The target is a protein containing the C-terminal domain of an IS21-like transposase, from Alphaproteobacteria, and its sequence here may be a single domain: MSRAELFAAVDAPALRPLPAEPYAFALWKRCRVAPDYHVEVDGNWYSVPYRLIRELVDVRIADRTVEAFYKGERVASHAKSPGRRNHATLADHMPSAHRRHASWTPTRISFVAEKIGPSTAALTTAIMMARPHPEQGFRTCLGIFALQKTYGAARLEAACRRGNTIQARSVGSIRSILKSGLDRAFADPEPEPKPLRHGNIRGRSYFH

The starting design is a minibinder of 70 residues: SGFYYRFFRIYKDLLEELIEEHGEKAGRAREILRIVDRYIDSGEEDEEILGRRNAIVFDLYIDYVLYDNN

Predicted structure:
Amino acid sequence: MSRAELFAAVDAPALRPLPAEPYAFALWKRCRVAPDYHVEVDGNWYSVPYRLIRELVDVRIADRTVEAFYKGERVASHAKSPGRRNHATLADHMPSAHRRHASWTPTRISFVAEKIGPSTAALTTAIMMARPHPEQGFRTCLGIFALQKTYGAARLEAACRRGNTIQARSVGSIRSILKSGLDRAFADPEPEPKPLRHGNIRGRSYFH
Amino acid sequence: SGFYYRFFRIYKDLLEELIEEHGEKAGRAREILRIVDRYIDSGEEDEEILGRRNAIVFDLYIDYVLYDNN
């Protein structure tokens, strides 16, 4: 009786007679919440409310669910992700600024990539979609954009086209294509006028 | 240690790589890095202020890597 009462007090769905998934068998793991408000279970990541960053939570791992508990209260419930390297993130766990920023930041990264070219856009989309949490791809996308400073937009776009073909999705891989000249085998040198954001005509250092 | 501070450190690392690679031609990257360092050192905890600062740094970084030839 006391175990059933304790179970009911912790797990609210009740004593409804339910579906006795007779395999409510579960493992428990104590996890420290990472600074990105996720916990890792079996190579997958699951969000918890962001205010719990750096706290210890007890994670219940069942056949179809992953649930996190803090001080005896359930604070997160997720469908169990198959495979590995998946992120399950619930919007209610993010700070409100993260929800607005995350929605805009992947969109803004896509807009930036489109200004460079369609192959760059496809590559950065693939990088962000390879993880359920697109923020894990932001460093890679931003690093790829930075290669434009060294090699120019046209070469970067051609390198991203090659990268899409061979599924090379890291900054190092794209840089390696650029260093080896594999992008230039088919590219004519085109002088590309940069989009003009130098606004200061007085200081227009006349490019010379 | 916070979410936004993780992004500030990402920009800092990326800017430092650009500065190392381009040396004296990376003056604008150094200016942006000073802004990022000031934000890291501020100790700000207001999430809305931090979100706006992160957007500012993103715009500065993107303008630099796409449009600034120096």

At the outset, binder helices 1 and 3 lie against a helical surface of the target. There the target's nonpolar Ile109, Val112, Phe138, Leu142 and Phe145 are bordered by its positively charged Arg108, Arg139 and Lys149. Every structure and outcome here comes from computer prediction, with nothing measured at the bench. Each mutant is made from, and compared with, the best design so far, which we call the template.

What happens with Y4Q+R6Y+Y61A? Binder Tyr4 grazes target His101, Arg6 has no steady partner, and Tyr61 rests on target Leu142 and hydrogen-bonds to its backbone. The calculation strongly disfavors this mutant and cannot place it reliably on the target. Losing the Tyr61 contacts is a plausible cause, though the three replacements cannot be separated.

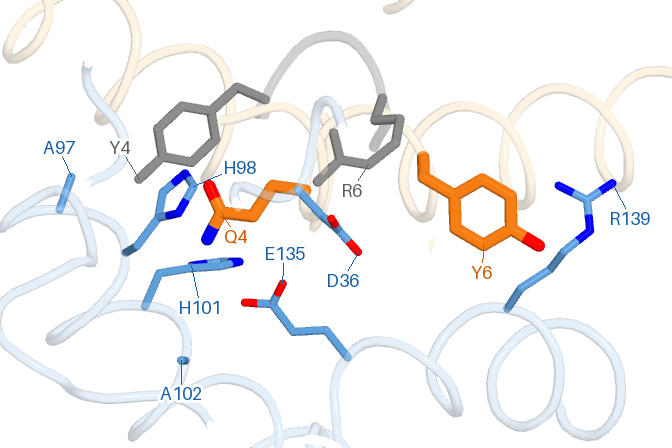
Y4Q and R6Y, laid onto the template's pose near target His101, Glu135 and Arg139, with old side chains gray, new ones orange and target residues blue. Dashes in these pictures mark polar contacts in a single prediction; some don't hold up in repeat predictions, and the text doesn't count them.

How does H22F fare, given that binder His22 leans on target Lys149 and hydrogen-bonds to Thr150? It is predicted to diminish binding greatly, and no dependable pose emerges. The phenyl ring cannot make that hydrogen bond, which this template may rely on.

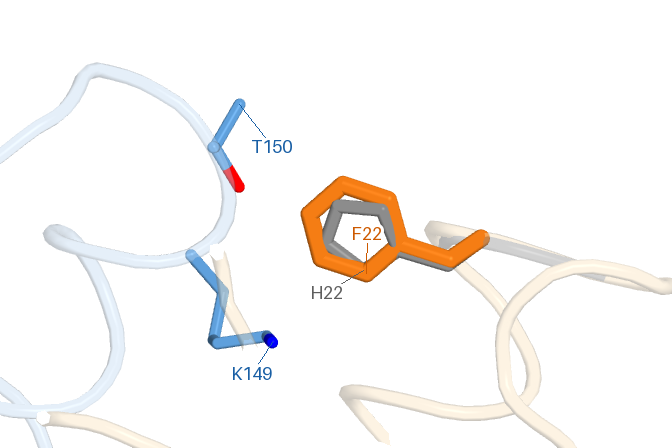
H22F, laid onto the template's pose beside target Lys149 and Thr150.

What should we expect of I10E+F58Q+Y67V? Binder Ile10 touches target Arg139, Phe58 sits among target Arg108, Ile109, Val112 and Leu142, and Tyr67 hydrogen-bonds to target Lys115. The mutant is heavily disfavored by the calculation, and its placement is uncertain. Polar glutamine probably suits the greasy surroundings of position 58 poorly, but the other replacements may share the blame.

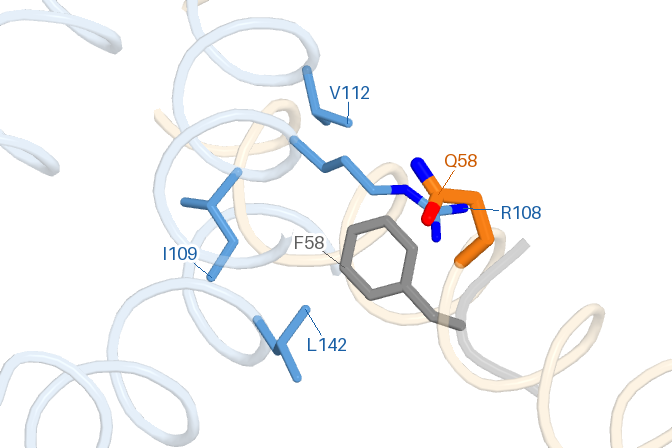
F58Q, overlaid on the template's pose among target Arg108, Ile109, Val112 and Leu142.

Does shape matter in L14I, where binder Leu14 lies against target Leu142? Predicted binding diminishes sharply, leaving no trustworthy pose. Isoleucine is equally large but branches nearer the backbone, which may spoil the fit or weaken the helix.

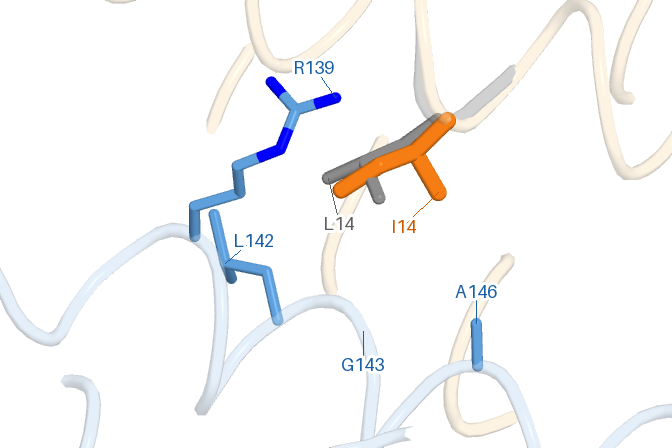
L14I, overlaid on the template's pose near target Arg139, Leu142 and Ala146.

What about Y11F+G27S+N54V? Binder Tyr11 touches target Leu142, while Gly27 in helix 2 and Asn54 in helix 3 have no lasting contacts. The calculation strongly favors this mutant, which becomes the template. Phe11 stays on target Leu142, Val54 meets target Trp104, and Ser27 remains without a partner. The pose shifts, bringing binder Glu31 to target Pro35 and Arg54, although binder Arg28 also nears that arginine's like charge. Nonpolar contact with the tryptophan and the engagement of helix 2 may explain the gain, but no single replacement can claim it.

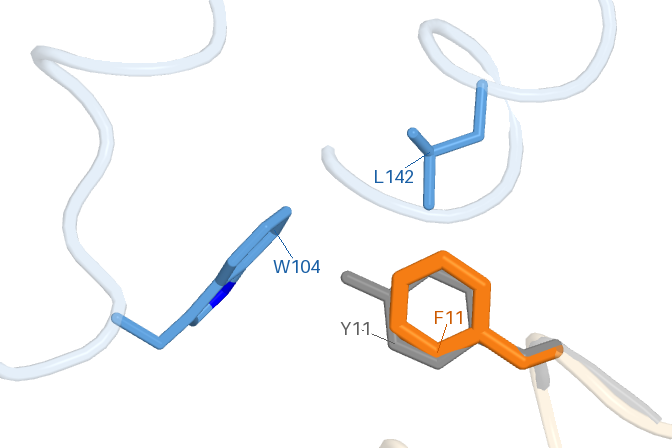
Y11F near target Trp104 and Leu142, with the old binder laid onto the new pose.

Binder Tyr39 now touches and hydrogen-bonds to target Asp36, so what does Y39I do? Predicted binding is essentially unchanged, and the template stays. Ile39 makes no steady contact, but the binder shifts and its Phe3 meets target Met94, His98 and His101, perhaps offsetting the loss.

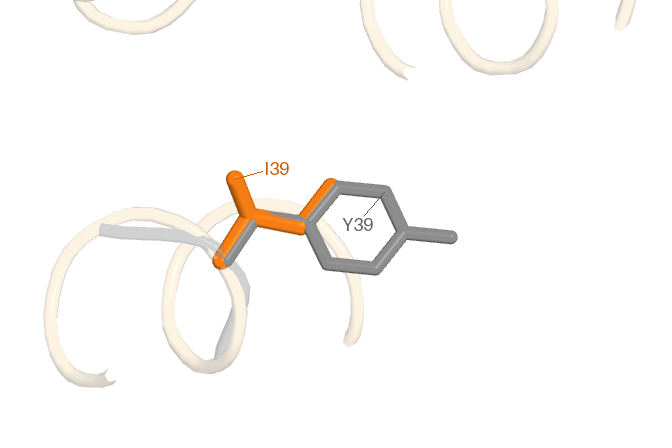
Y39I, with the old binder laid onto the new pose and no target residue near enough to draw.

Where does F7W+D13E+I35S take us? Binder Phe7 contacts target Trp104, Glu135 and Phe138, Asp13 forms a salt bridge with target Arg139, and Ile35 rests on target Pro35 and Asp36. The combination is disfavored by the calculation. Trp7 touches target Trp104, Pro106, Phe138 and Leu142, and Glu13 keeps the bridge, but Ser35 only skims its neighbors. Thinner packing at 35 or excess bulk at 7 could be responsible.

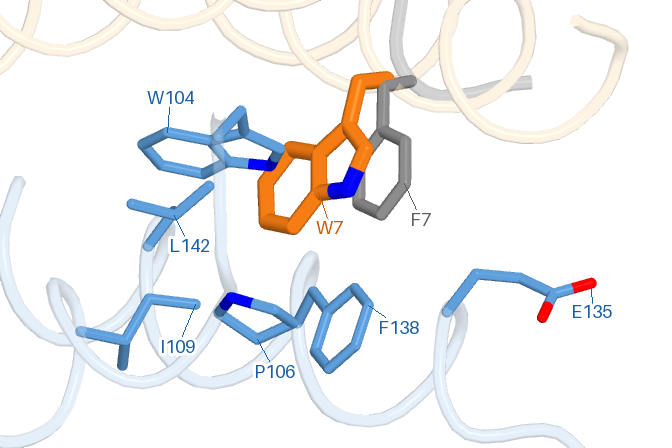
F7W amid target Trp104, Pro106, Glu135, Phe138 and Leu142.

And if that same phenylalanine, beside target Trp104, Glu135 and Phe138, undergoes F7L alone? This is predicted to boost binding, and Leu7 joins the template. It keeps both aromatic partners and gives up Glu135, while binder Leu14 gains contact with target Arg139. A smaller nonpolar side chain may let helix 1 settle more comfortably.

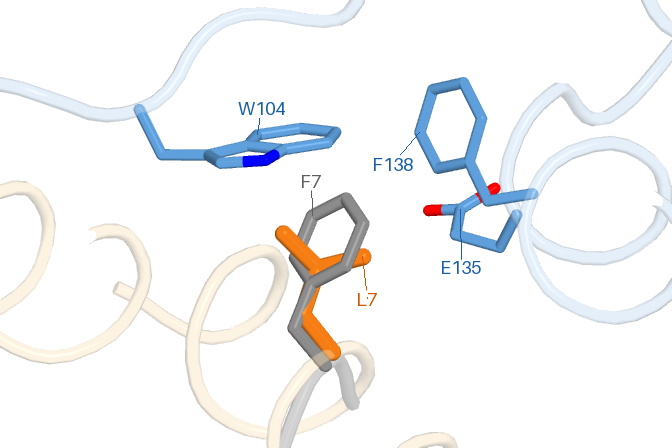
F7L beside target Trp104, Glu135 and Phe138.

What comes of V65Y? Binder Val65 sits on target Phe145 and Ala146 and shares a backbone hydrogen bond with Lys149. The calculation disfavors the replacement. Tyr65 touches Ala146 and Lys149 but loses Phe145 and the backbone bond, suggesting that the ring is too large for valine's niche.

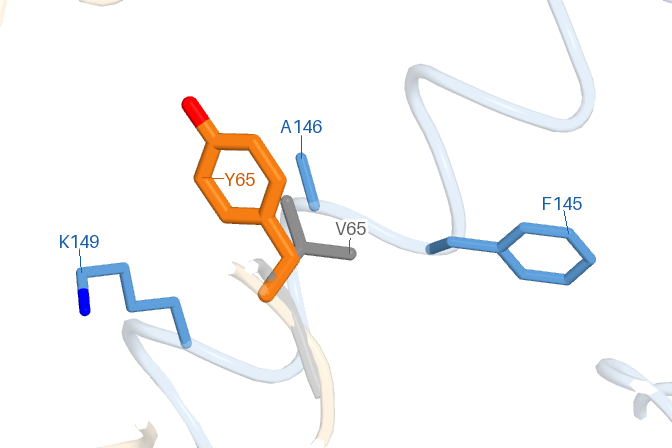
V65Y next to target Phe145, Ala146 and Lys149.

How would you judge Y4F+H22F+R52A? Binder Tyr4 brushes target Ser103, His22 now only skims target Lys149 and Thr150, and Arg52 lies along target Met94 and His98. The mutant is predicted to diminish binding. Phe4 has no steady partner, Phe22 touches Lys149, and Ala52 hardly reaches the arginine's former neighbors. That lost reach may matter, but H22F was already disfavored alone in the starting design.

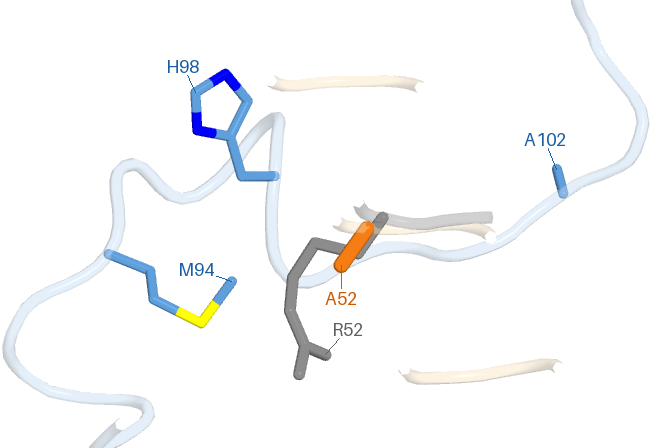
R52A near target Met94, His98 and Ala102.

What follows from E31G, when binder Glu31 touches target Pro35 and pairs with Arg54? Modelled binding diminishes. Glycine retains neither contact, and its flexibility may also loosen helix 2.

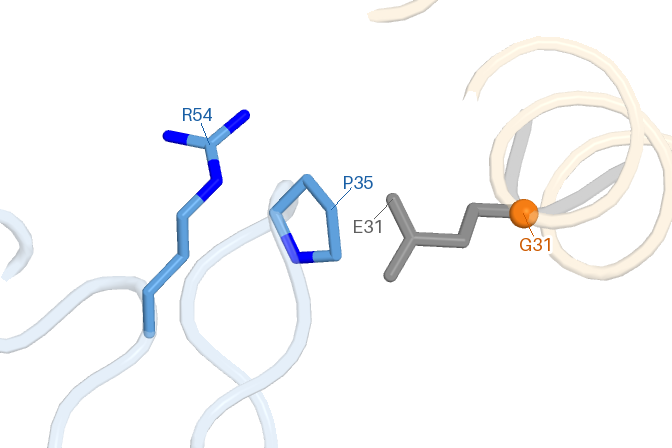
E31G beside target Pro35 and Arg54.

What does reversing a charge with R38E do? Binder Arg38 forms a salt bridge with target Asp36, rests on Trp45 and His87, and hydrogen-bonds to the latter. This mutant is disfavored by the calculation. Glu38 holds no steady contact, the pose moves, and binder Glu31 loses its partners too. The likely cost is the loss of arginine's interactions, perhaps compounded by repulsion from target Asp36.

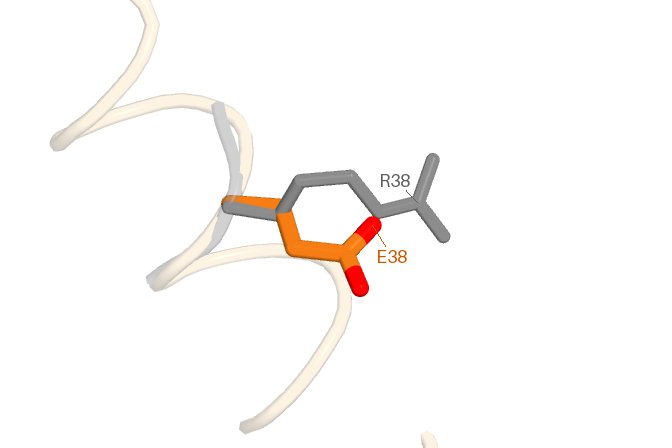
R38E, with the old binder laid onto the new pose and no target residue within drawing range.

Binder Val54 lies on target Trp104, so how is V54F received? The calculation is about indifferent, and valine stays. Phe54 adds target Arg108 and Phe138 to that contact, but binder Phe58 loses target Trp104 and Ile109. The two binder rings may be competing for one surface.

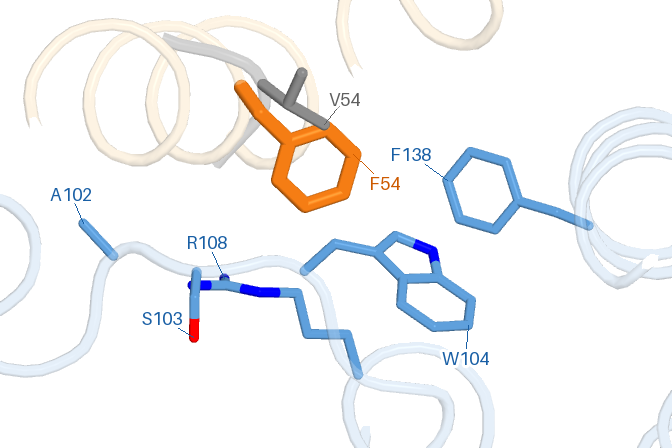
V54F among target Trp104, Arg108 and Phe138.

What is the effect of Y61V, at the binder tyrosine that touches target Leu142 and bonds to its backbone? It is predicted to diminish binding. Val61 has no lasting contact, and binder Ile62 loses target Phe145. Tyrosine's length and hydroxyl seem useful, which would also fit the earlier mutant containing Y61A.

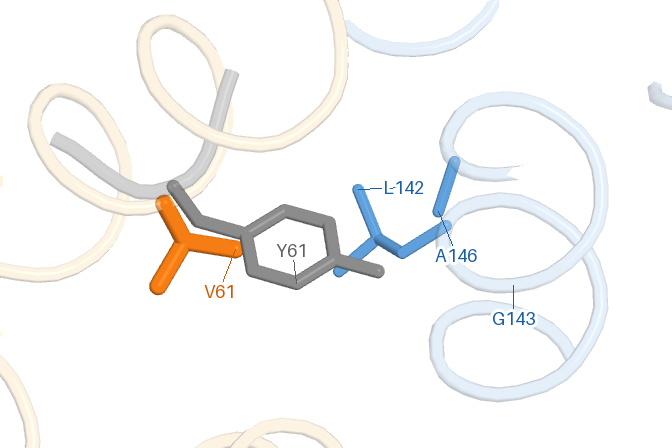
Y61V near target Leu142, Gly143 and Ala146.

What do you expect from L66G? Binder Leu66 contacts target Ile116, Phe145 and Gln148, and its backbone hydrogen-bonds to that glutamine. Predicted binding holds roughly level, and the template is kept. Gly66 merely grazes Gln148, while binder Asp13 and His22 gain packing against target Arg139 and Lys149, respectively. The contacts do not clearly explain why so much can be spared.

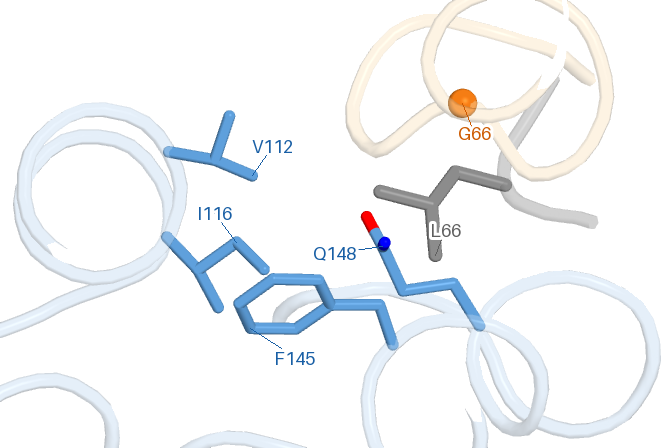
L66G beside target Ile116, Phe145 and Gln148.

How does a neutral residue do in R38A, replacing the arginine that engages target Asp36, Trp45 and His87? The calculation disfavors it. Ala38 keeps only Trp45, binder Glu31 loses its salt bridge, and binder Leu7 and Val54 leave target Trp104. Since alanine and glutamate both fall short, the arginine's own interactions appear to matter, beyond any repulsion.

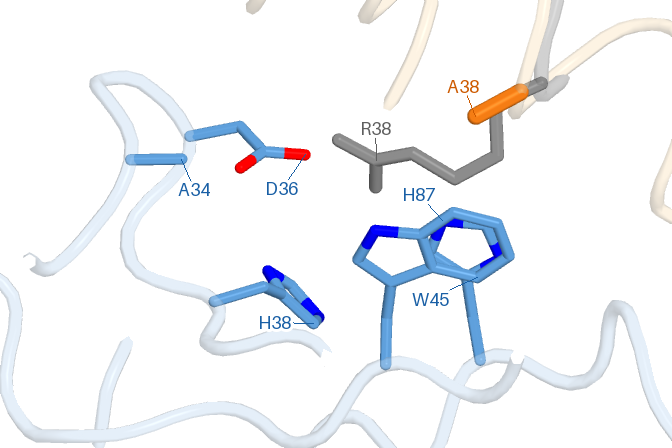
R38A near target Asp36, Trp45 and His87.

What is the net result of F3L+E21D+A55L? Binder Phe3 touches target Trp104, Glu135 and Phe138, Glu21 hydrogen-bonds to target Thr150, and Ala55 meets target Trp104. The calculation finds little difference, so none is carried forward. Leu3 and Asp21 largely withdraw, while Leu55 spreads over target His98, Ala102, Trp104 and Arg108. Gains and losses may cancel.

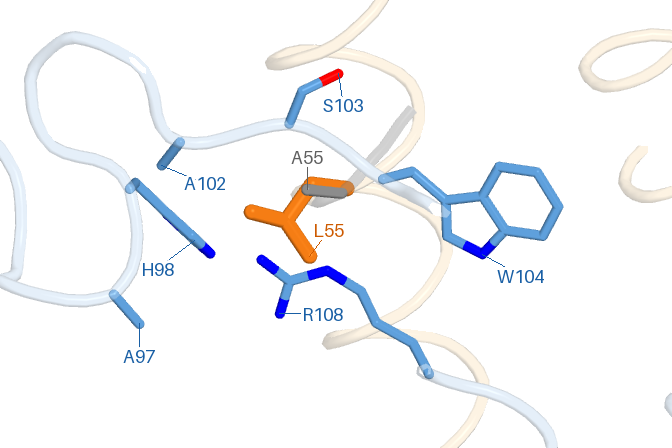
A55L among target His98, Ala102, Trp104 and Arg108.

How does L60F turn out, with binder Leu60 lying against target Pro35 and Phe207? Binding is predicted to diminish. Phe60 keeps Pro35 but trades Phe207 for target Asp36, against which binder Tyr39 no longer packs. Exchanging a nonpolar partner for a charged one is probably a poor bargain.

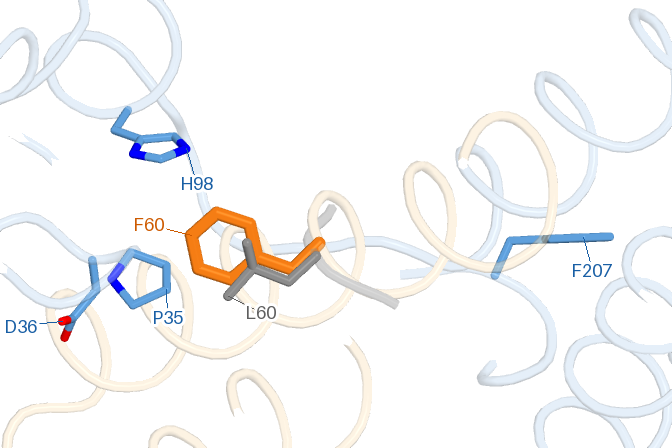
L60F near target Pro35, Asp36 and Phe207.

The best design overall carries F7L+Y11F+G27S+N54V. The calculation strongly favors it over the start and predicts its interface with confidence.

Its sequence is: SGFYYRLFRIFKDLLEELIEEHGEKASRAREILRIVDRYIDSGEEDEEILGRRVAIVFDLYIDYVLYDNN

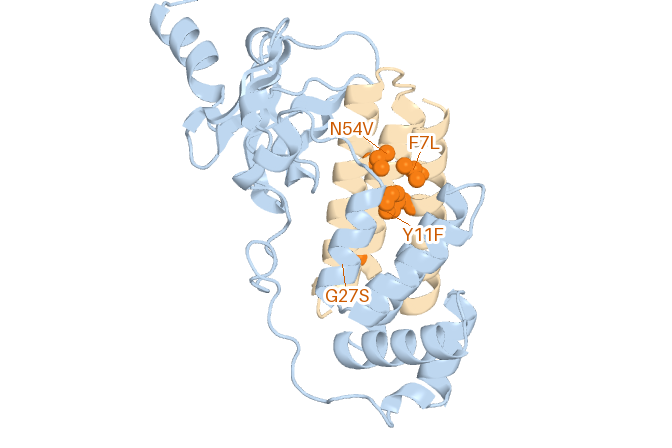
The whole final complex, with the target pale blue, the binder pale orange and side chains that differ from the start as orange spheres.

What, then, does this target want from a binder? The predictions favor a nonpolar core over target Trp104, Phe138, Leu142 and Phe145. On the binder, that means leucine at 7 and 14, compact valine at 65, and tyrosine at 61 to reach the target backbone. Phenylalanine at 11 and 58 belongs to this core too, though neither is tested alone, and position 54 accepts valine or phenylalanine.

Around the core, the predictions favor leucine at binder position 60 and complementary charges on helix 2, with binder Glu31 facing target Arg54 and binder Arg38 facing target Asp36. Binder positions 39 and 66 tolerate the replacements tried. The calculations argue against stripping those helix 2 charges, putting aromatic bulk at 60 or 65, shortening 61, moving the branch at 14, or placing phenylalanine at 22.